# Mutational analysis of a minibinder against a plant glutathione transferase

The target is a glutathione transferase from a flowering plant (Mesangiospermae), a member of an enzyme family known for attaching glutathione to reactive compounds. The site is largely helical, with nonpolar residues bordered by charged side chains and loops. The binder has 63 residues and presents two helices and a C-terminal loop.

Target sequence: MTEEMKLFGFWTSPFSRRVEVGLRLKGIPYEYIEEDLTNKGPLLLKYNPVYKKIPVLVHNGKPVAESLVILEYIDETWKGYPILPEDPHERAMARFWAKFLDEKALEGALKDKKFFGGEKIGLVDIVGNNIVFWVRAFQEVVRIELLTAEEFHVLFKWSEEFVGCPIIKGSLPSREKIMTFCKSRLERAK

Starting binder: SSYEEDMEMIRLIATPVLRPMLRRAIELYNNSDGDRRELLRQIIIVLQEQLQEVANGDFSAFQ

This is the structural model for those sequences.
């Protein structure tokens, strides 16, 4: 009753979902506030004026930003279900890896798997591969390497396995159409 | 639900790809001039727009 708990988030953000999972594991009731990322509300801008980003957890009027920082706050404030290990060294390593994996979570998800659905192509593999296709086309158009195969070698190998499948090979997007789309977006940015 | 789980996974693929690209573009922009700097400015705008579309659940650019 007296405990105010508000989570400012976005329904498709994995960072907002991490916090929601943490709150639910701890059994903490909260009010979810959906933000419009194209027209951010005054309360979000008040509570996270530095980065102006979701998620933001507001506990009794006091804001905490950044999903992993929020998870640590939740874990330290409420005992219940542990989110982080109790051992100090294990906690330090968990924090290190969680922070590191914010930009590499995809590589970990594919570790030891041929496809996201395991041994067979699924919806995630189909849509996700077009992201890699888009990246390659975009970098070709601008002639600048923004994402290296060295940094994302598991993702790039997964994409090669996908495009090498005989059933898929005849259905791949037109490279020329994707490059034309990329050029159009760059022209608009002028 | 398997649909909502799939949409979340697609976002988990797109975001960690696009964010480092944007960071790299900003780094290159800060150390560039002339025509290269102007191109990198355009790249930054395109990547920011793409990240916003992904955040909104719009994956149409990857069709």
């Amino acid at each position: 009753m007296t405990e105010e708990m508000k989570l400012f988030g976005f329904w498709t953000s994995p960072f907002s979902r991490r916090v929601e999972v943490g709150l639910r594991l701890k059994g903490i009731p909260y009010e979810y506030i959906e933000e419009d990322l194209t027209n951010k509300g005054p309360l979000l801008l008040k509570y996270n004026p530095v980065y102006k980003k979701i998620p933001v957890l507001v506990h009794n009027g006091k804001p905490v930003a950044e999903s992993l920082v929020i998870l640590e706050y939740i874990d330290e404030t409420w005992k219940g279900y542990p989110i982080l290990p109790e051992d100090p060294h294990e906690r330090a390593m968990a924090r290190f890896w969680a922070k590191f994996l914010d930009e590499k979570a995809l590589e970990g998800a594919l570790k030891d798997k041929k496809f996201f659905g395991g041994e067979k192509i699924g919806l995630v593999d189909i849509v996700g591969n077009n992201i890699v296709f888009w990246v390659r086309a975009f970098q070709e158009v601008v002639r600048i390497e923004l994402l290296t195969a060295e940094e994302f070698h598991v993702l790039f190998k997964w994409s090669e396995e996908f495009v090498g499948c005989p059933i898929i090979k005849g259905s791949l997007p037109s490279r020329e159409k994707i490059m034309t789309f990329c050029k159009s977006r760059l022209e608009r940015a002028k | 639900s398997s649909y909502e789980e799939d949409m979340e996974m697609i976002r988990l693929i797109a975001t960690p790809v696009l964010r480092p690209m944007l960071r790299r573009a900003i780094e290159l922009y800060n150390n560039s001039d002339g025509d290269r700097r102007e191109l990198l400015r355009q790249i930054i705008i395109v990547l920011q727009e793409q990240l916003q579309e992904v955040a909104n659940g719009d994956f149409s650019a990857f069709q």

All structures and outcomes described here are model predictions, untested by experiment. Each trial mutates the current lead, initially the starting binder, and is compared with it. Mutations always refer to the binder.

## Trial 1: E8I/F62N

E8I/F62N is predicted to bind worse. Position 8, in helix 1, has no lasting contact with either side chain. In the terminal loop, F62 lies against target N130, I131 and W134 and forms a backbone hydrogen bond to N130, whereas the small, polar asparagine keeps none of this. Losing the aromatic ring is the likelier cause, although the mutations are not tested separately.

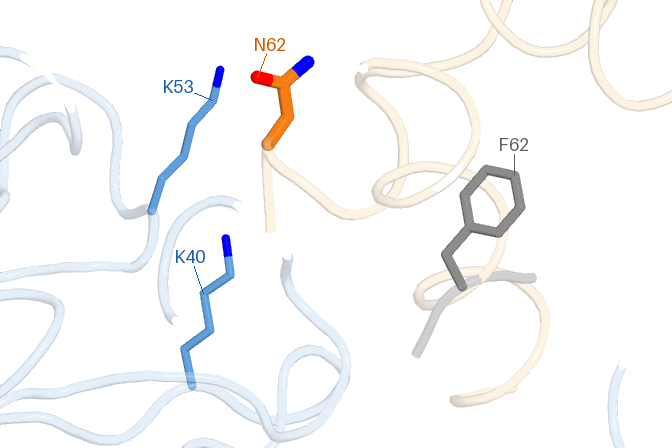
F62N near target K40 and K53, with the old binder overlaid on the new pose; old side chains are gray, new ones orange and target residues blue. Throughout, dashed lines are the polar contacts of just the one model drawn; the description keeps to bonds found in a majority of the models.

## Trial 2: I13L/I43M

With I13L/I43M, the modelled interface deteriorates sharply. I13, in helix 1, sits among target L106, F116, G128 and I131, but leucine retains only G128. In helix 2, methionine at 43 keeps target F138 and exchanges V142 for L146 and L186. The binder moves, and its F62 leaves target W134. Both sites remain nonpolar, which suggests a problem of shape at one or both.

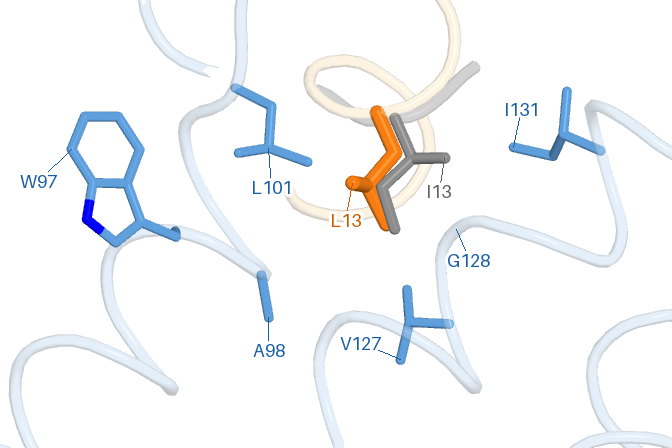
I13L with target L101, V127, G128 and I131, the old binder overlaid on the new pose.

## Trial 3: I13Y

I13Y alone ranks lower. Tyrosine holds none of the isoleucine's contacts, and the binder settles differently, with its F62 losing target I131 and finding P14. A bulky ring with a polar hydroxyl probably fits poorly in the nonpolar niche around position 13.

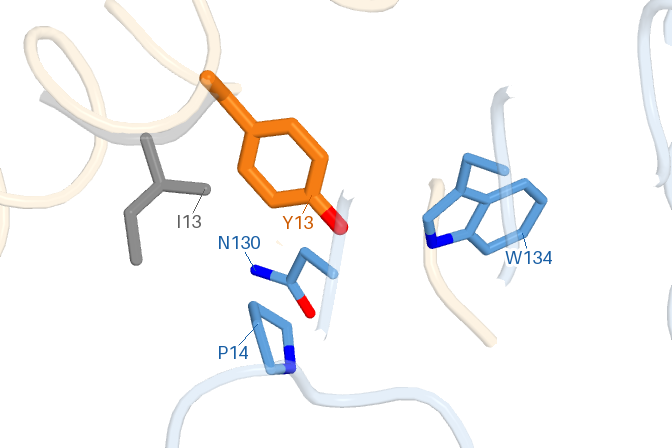
I13Y with target P14, N130 and W134, the old binder overlaid on the new pose.

## Trial 4: I43W

I43W is expected to hurt considerably. Tryptophan keeps target F138 and V142 and adds Q139, I144, L146 and L186. Yet the binder is displaced, and its A61 and F62 lose target F181 and W134, respectively, as in the variant containing I43M. A longer side chain here may gain local contacts by levering the terminal loop away.

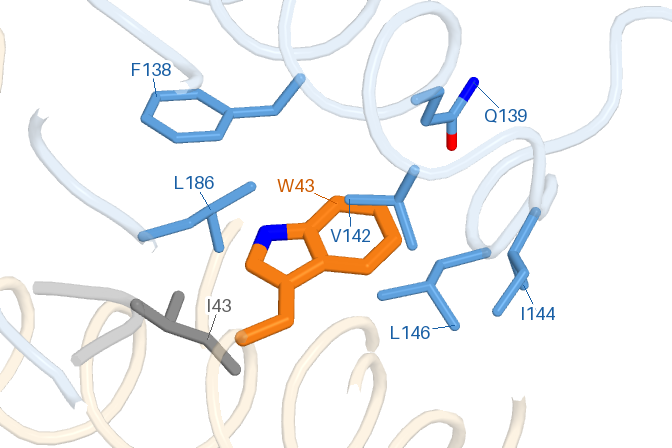
I43W among target F138, Q139, V142, I144, L146 and L186.

## Trial 5: Q42R

Q42R is computed to be favorable and becomes the current lead. Like glutamine, arginine at this helix 2 position rests against target A189 and K190, although it brings a positive charge close to that lysine. The binder adjusts, and its P20 gains target L147. The local contacts do not explain the improvement.

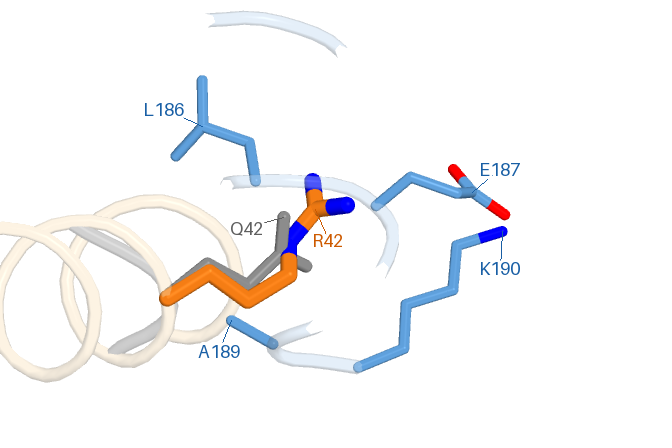
Q42R beside target L186, E187, A189 and K190, the old binder overlaid on the new pose.

## Trial 6: L18E/L51A

The L18E/L51A variant is predicted to bind worse. L18, in helix 1, touches target W134, and glutamate gives up that contact, while binder I13 also loses target I131. A carboxylate is probably a poor partner for this aromatic surface. Position 51, in helix 2, makes no persistent contact before or after, but shortening it could affect the binder's own fold.

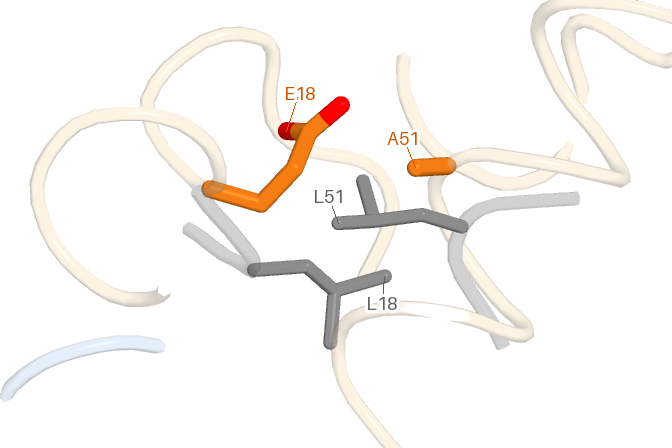
L18E/L51A, the old binder overlaid on the new pose, with no target residue near enough to draw.

## Trial 7: A14V/R36E

A14V/R36E is computed to be unfavorable. Valine at 14, in helix 1, still meets target I131, but binder I13 no longer does. In helix 2, R36 only grazes target I144, and glutamate loses that contact. The salt bridge from binder R23 to target E103 also disappears. Either crowding at 14 or charge reversal at 36 could be responsible.

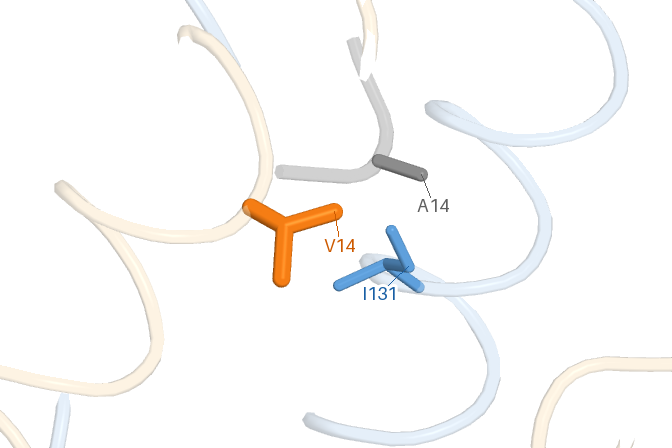
A14V against target I131.

## Trial 8: I10M

I10M leaves the ranking essentially unchanged, so the current lead stays. The longer, flexible methionine keeps target V127 and extends from helix 1 to P14, F15 and R18. Binder D6 also gains a salt bridge with target R18 and a hydrogen bond to S67. These additions bring no clear predicted benefit.

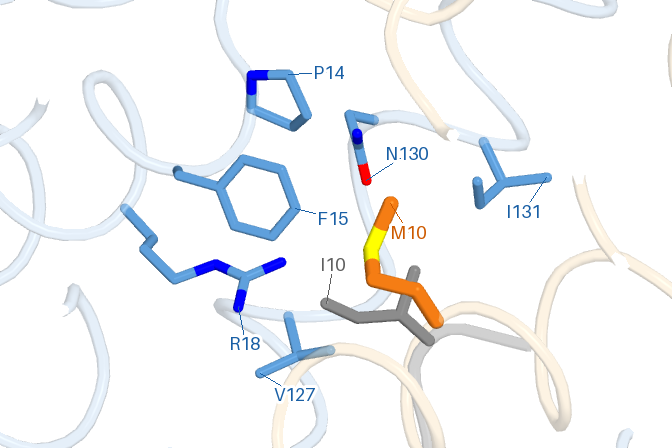
I10M with target P14, F15, R18 and V127, the old binder overlaid on the new pose.

## Trial 9: L18V

L18V is computed to be roughly neutral and is not retained. The shorter valine only brushes target W134, and binder I13 loses target G128. Together with the glutamate variant, this suggests that nonpolar character may matter more at 18 than full reach.

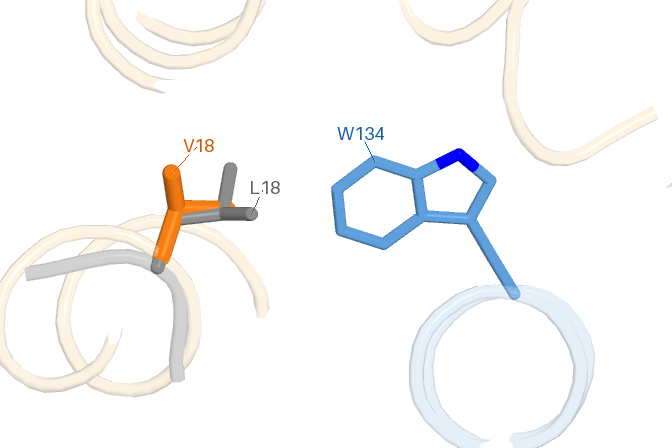
L18V beside target W134, the old binder overlaid on the new pose.

## Trial 10: L47Y

L47Y ranks far lower. L47, in helix 2, lies against target W134, but the tyrosine variant cannot be placed reliably, so its contacts are unknown. The ring may be too large for the space available.

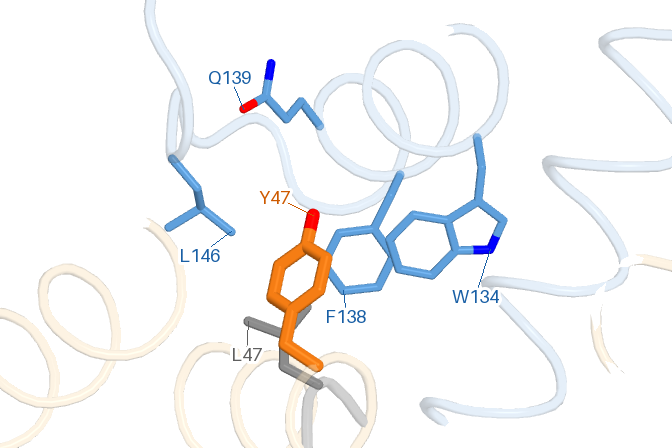
L47Y with target W134, F138, Q139 and L146, the variant overlaid on the earlier design's pose.

## Trial 11: I13V/L47F

I13V/L47F is predicted to bind much worse. Valine at 13 loses all the isoleucine's contacts, while phenylalanine at 47 trades target W134 for F138 and L146. Binder L18 and V46 also lose target W134 and F138, respectively. Blame cannot be divided, but the result is consistent with a narrow shape preference at 13 and little room for a ring at 47.

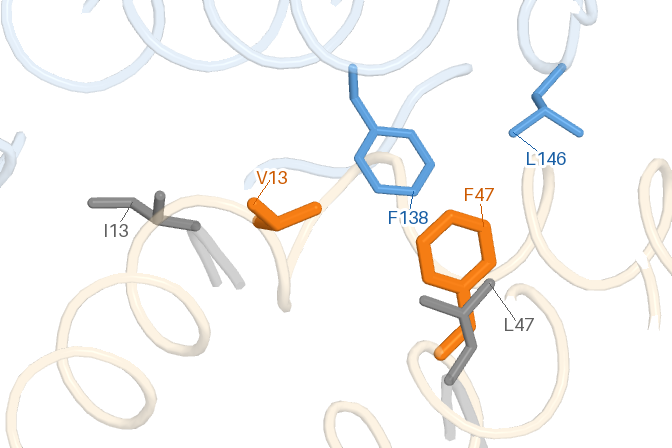
I13V/L47F with target F138 and L146, the old binder overlaid on the new pose.

## Trial 12: R42Q/I45T

The modelled interface deteriorates with R42Q/I45T. The restored glutamine still touches target A189 and K190, and the more polar threonine, one helical turn away, keeps A189. Elsewhere, binder P20 loses target L147 and binder R23 loses its salt bridge to target E103, though another forms between binder E49 and target R188. The decline agrees with the earlier preference for arginine, leaving the effect of I45T unresolved.

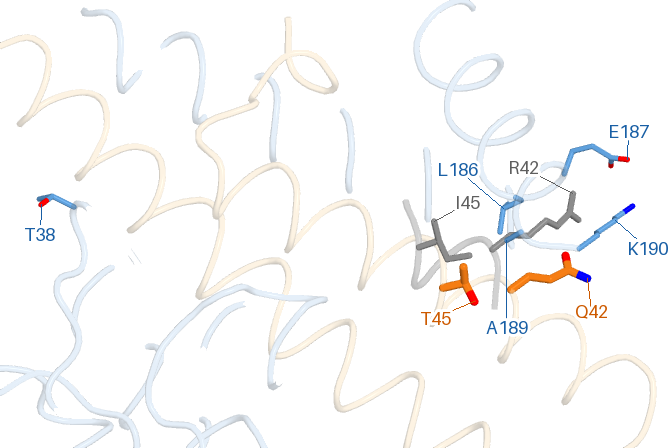
R42Q/I45T near target L186, E187, A189 and K190.

## Trial 13: P20G

P20G is expected to help and joins Q42R in the current lead. The helix 1 proline contacts target L147 and F152, whereas glycine only skims L146. As the binder resettles, its Y3, M9 and V17 gain target L123, A109 and F152, respectively, while some other contacts lapse. Proline lacks the amide hydrogen needed for helical hydrogen bonding, so its removal may let helix 1 seat better.

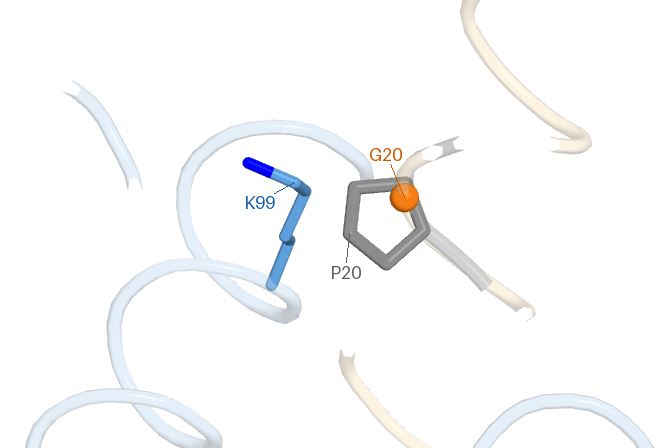
P20G near target K99, the old binder overlaid on the new pose.

## Trial 14: V46L/G57K

V46L/G57K ranks about level with the current lead and is set aside. Leucine at 46, in helix 2, keeps target F138, R185 and L186 and adds W134. However, binder L47 loses W134, and binder Q50 and F62 lose hydrogen bonds to target R185 and N130, respectively. Loop position 57 has no stable contact as glycine or lysine. Gains and losses appear to cancel.

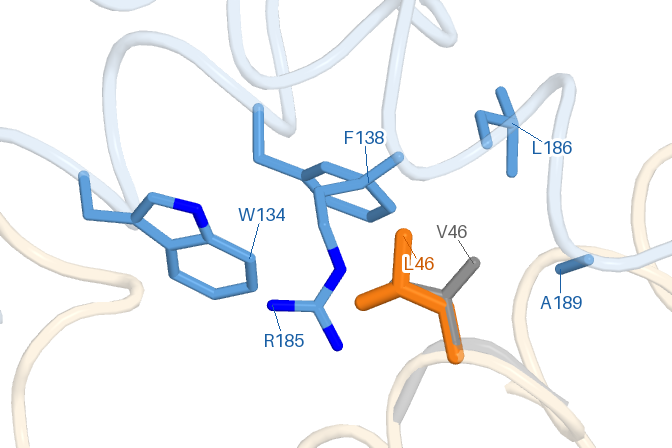
V46L with target W134, F138, R185 and L186, the old binder overlaid on the new pose.

## Trial 15: P16V/E53A

With P16V/E53A, the modelled interface improves, and both mutations are kept. P16, in helix 1, touches target D102, while valine also reaches E103, L106 and F152. Binder Y3 and E4 gain target T38 and F10, respectively. In helix 2, alanine gives up the salt bridge between E53 and target R185. Better nonpolar packing and a more regular helix 1 are plausible explanations, but neither mutation is isolated.

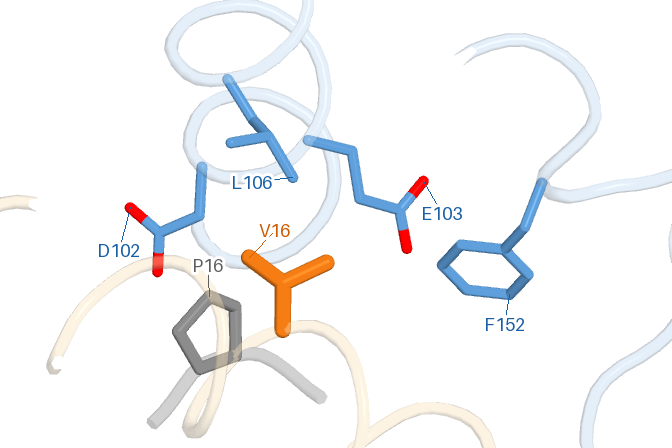
P16V among target D102, E103, L106 and F152.

## The final design

The best design carries P16V/P20G/Q42R/E53A. It ranks far higher than the starting binder, and its interface is predicted with confidence.

Final binder: SSYEEDMEMIRLIATVVLRGMLRRAIELYNNSDGDRRELLRRIIIVLQEQLQAVANGDFSAFQ

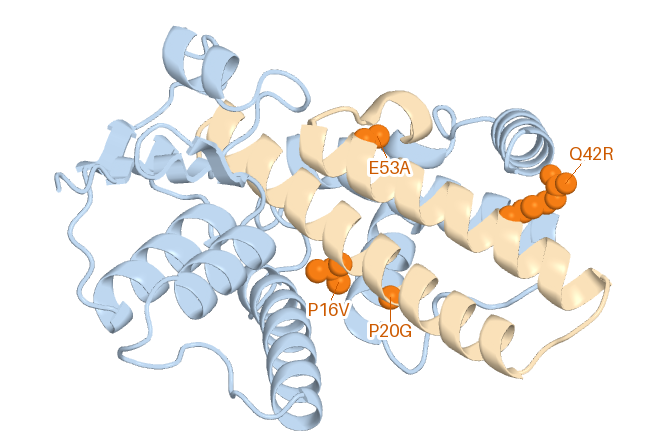
The final complex, with the target pale blue, the binder pale orange and side chains that differ from the start as orange spheres.

## What the target wants from a binder

The predictions favor a closely fitted nonpolar core. In helix 1, that means isoleucine at 13 against target L106, F116 and I131, and a nonpolar side chain at 18 facing W134, where leucine and valine rank similarly. Binder M9 and M21 extend this surface in the final model, though neither is varied. In helix 2, medium-sized aliphatic residues at 43, 46 and 47 cover target W134, F138, V142 and L186. Keeping the aromatic F62 against target N130, I131 and W134 also appears favorable.

Around this core, the models prefer glycine to proline at 20 and, together with E53A, valine to proline at 16. They also prefer arginine at 42, which in the final complex hydrogen-bonds to the backbone of target L186, E187 and A189. Target R185 is served there by binder E49 and Q50, without a glutamate at 53.

The predictions argue against tyrosine at 13 or 47 and tryptophan at 43. On the weaker evidence of paired mutations, they also discourage leucine or valine at 13, glutamate at 18, methionine at 43, phenylalanine at 47 and asparagine at 62. Extra contacts from a larger side chain are not expected to help if they pull the rest of the binder out of place.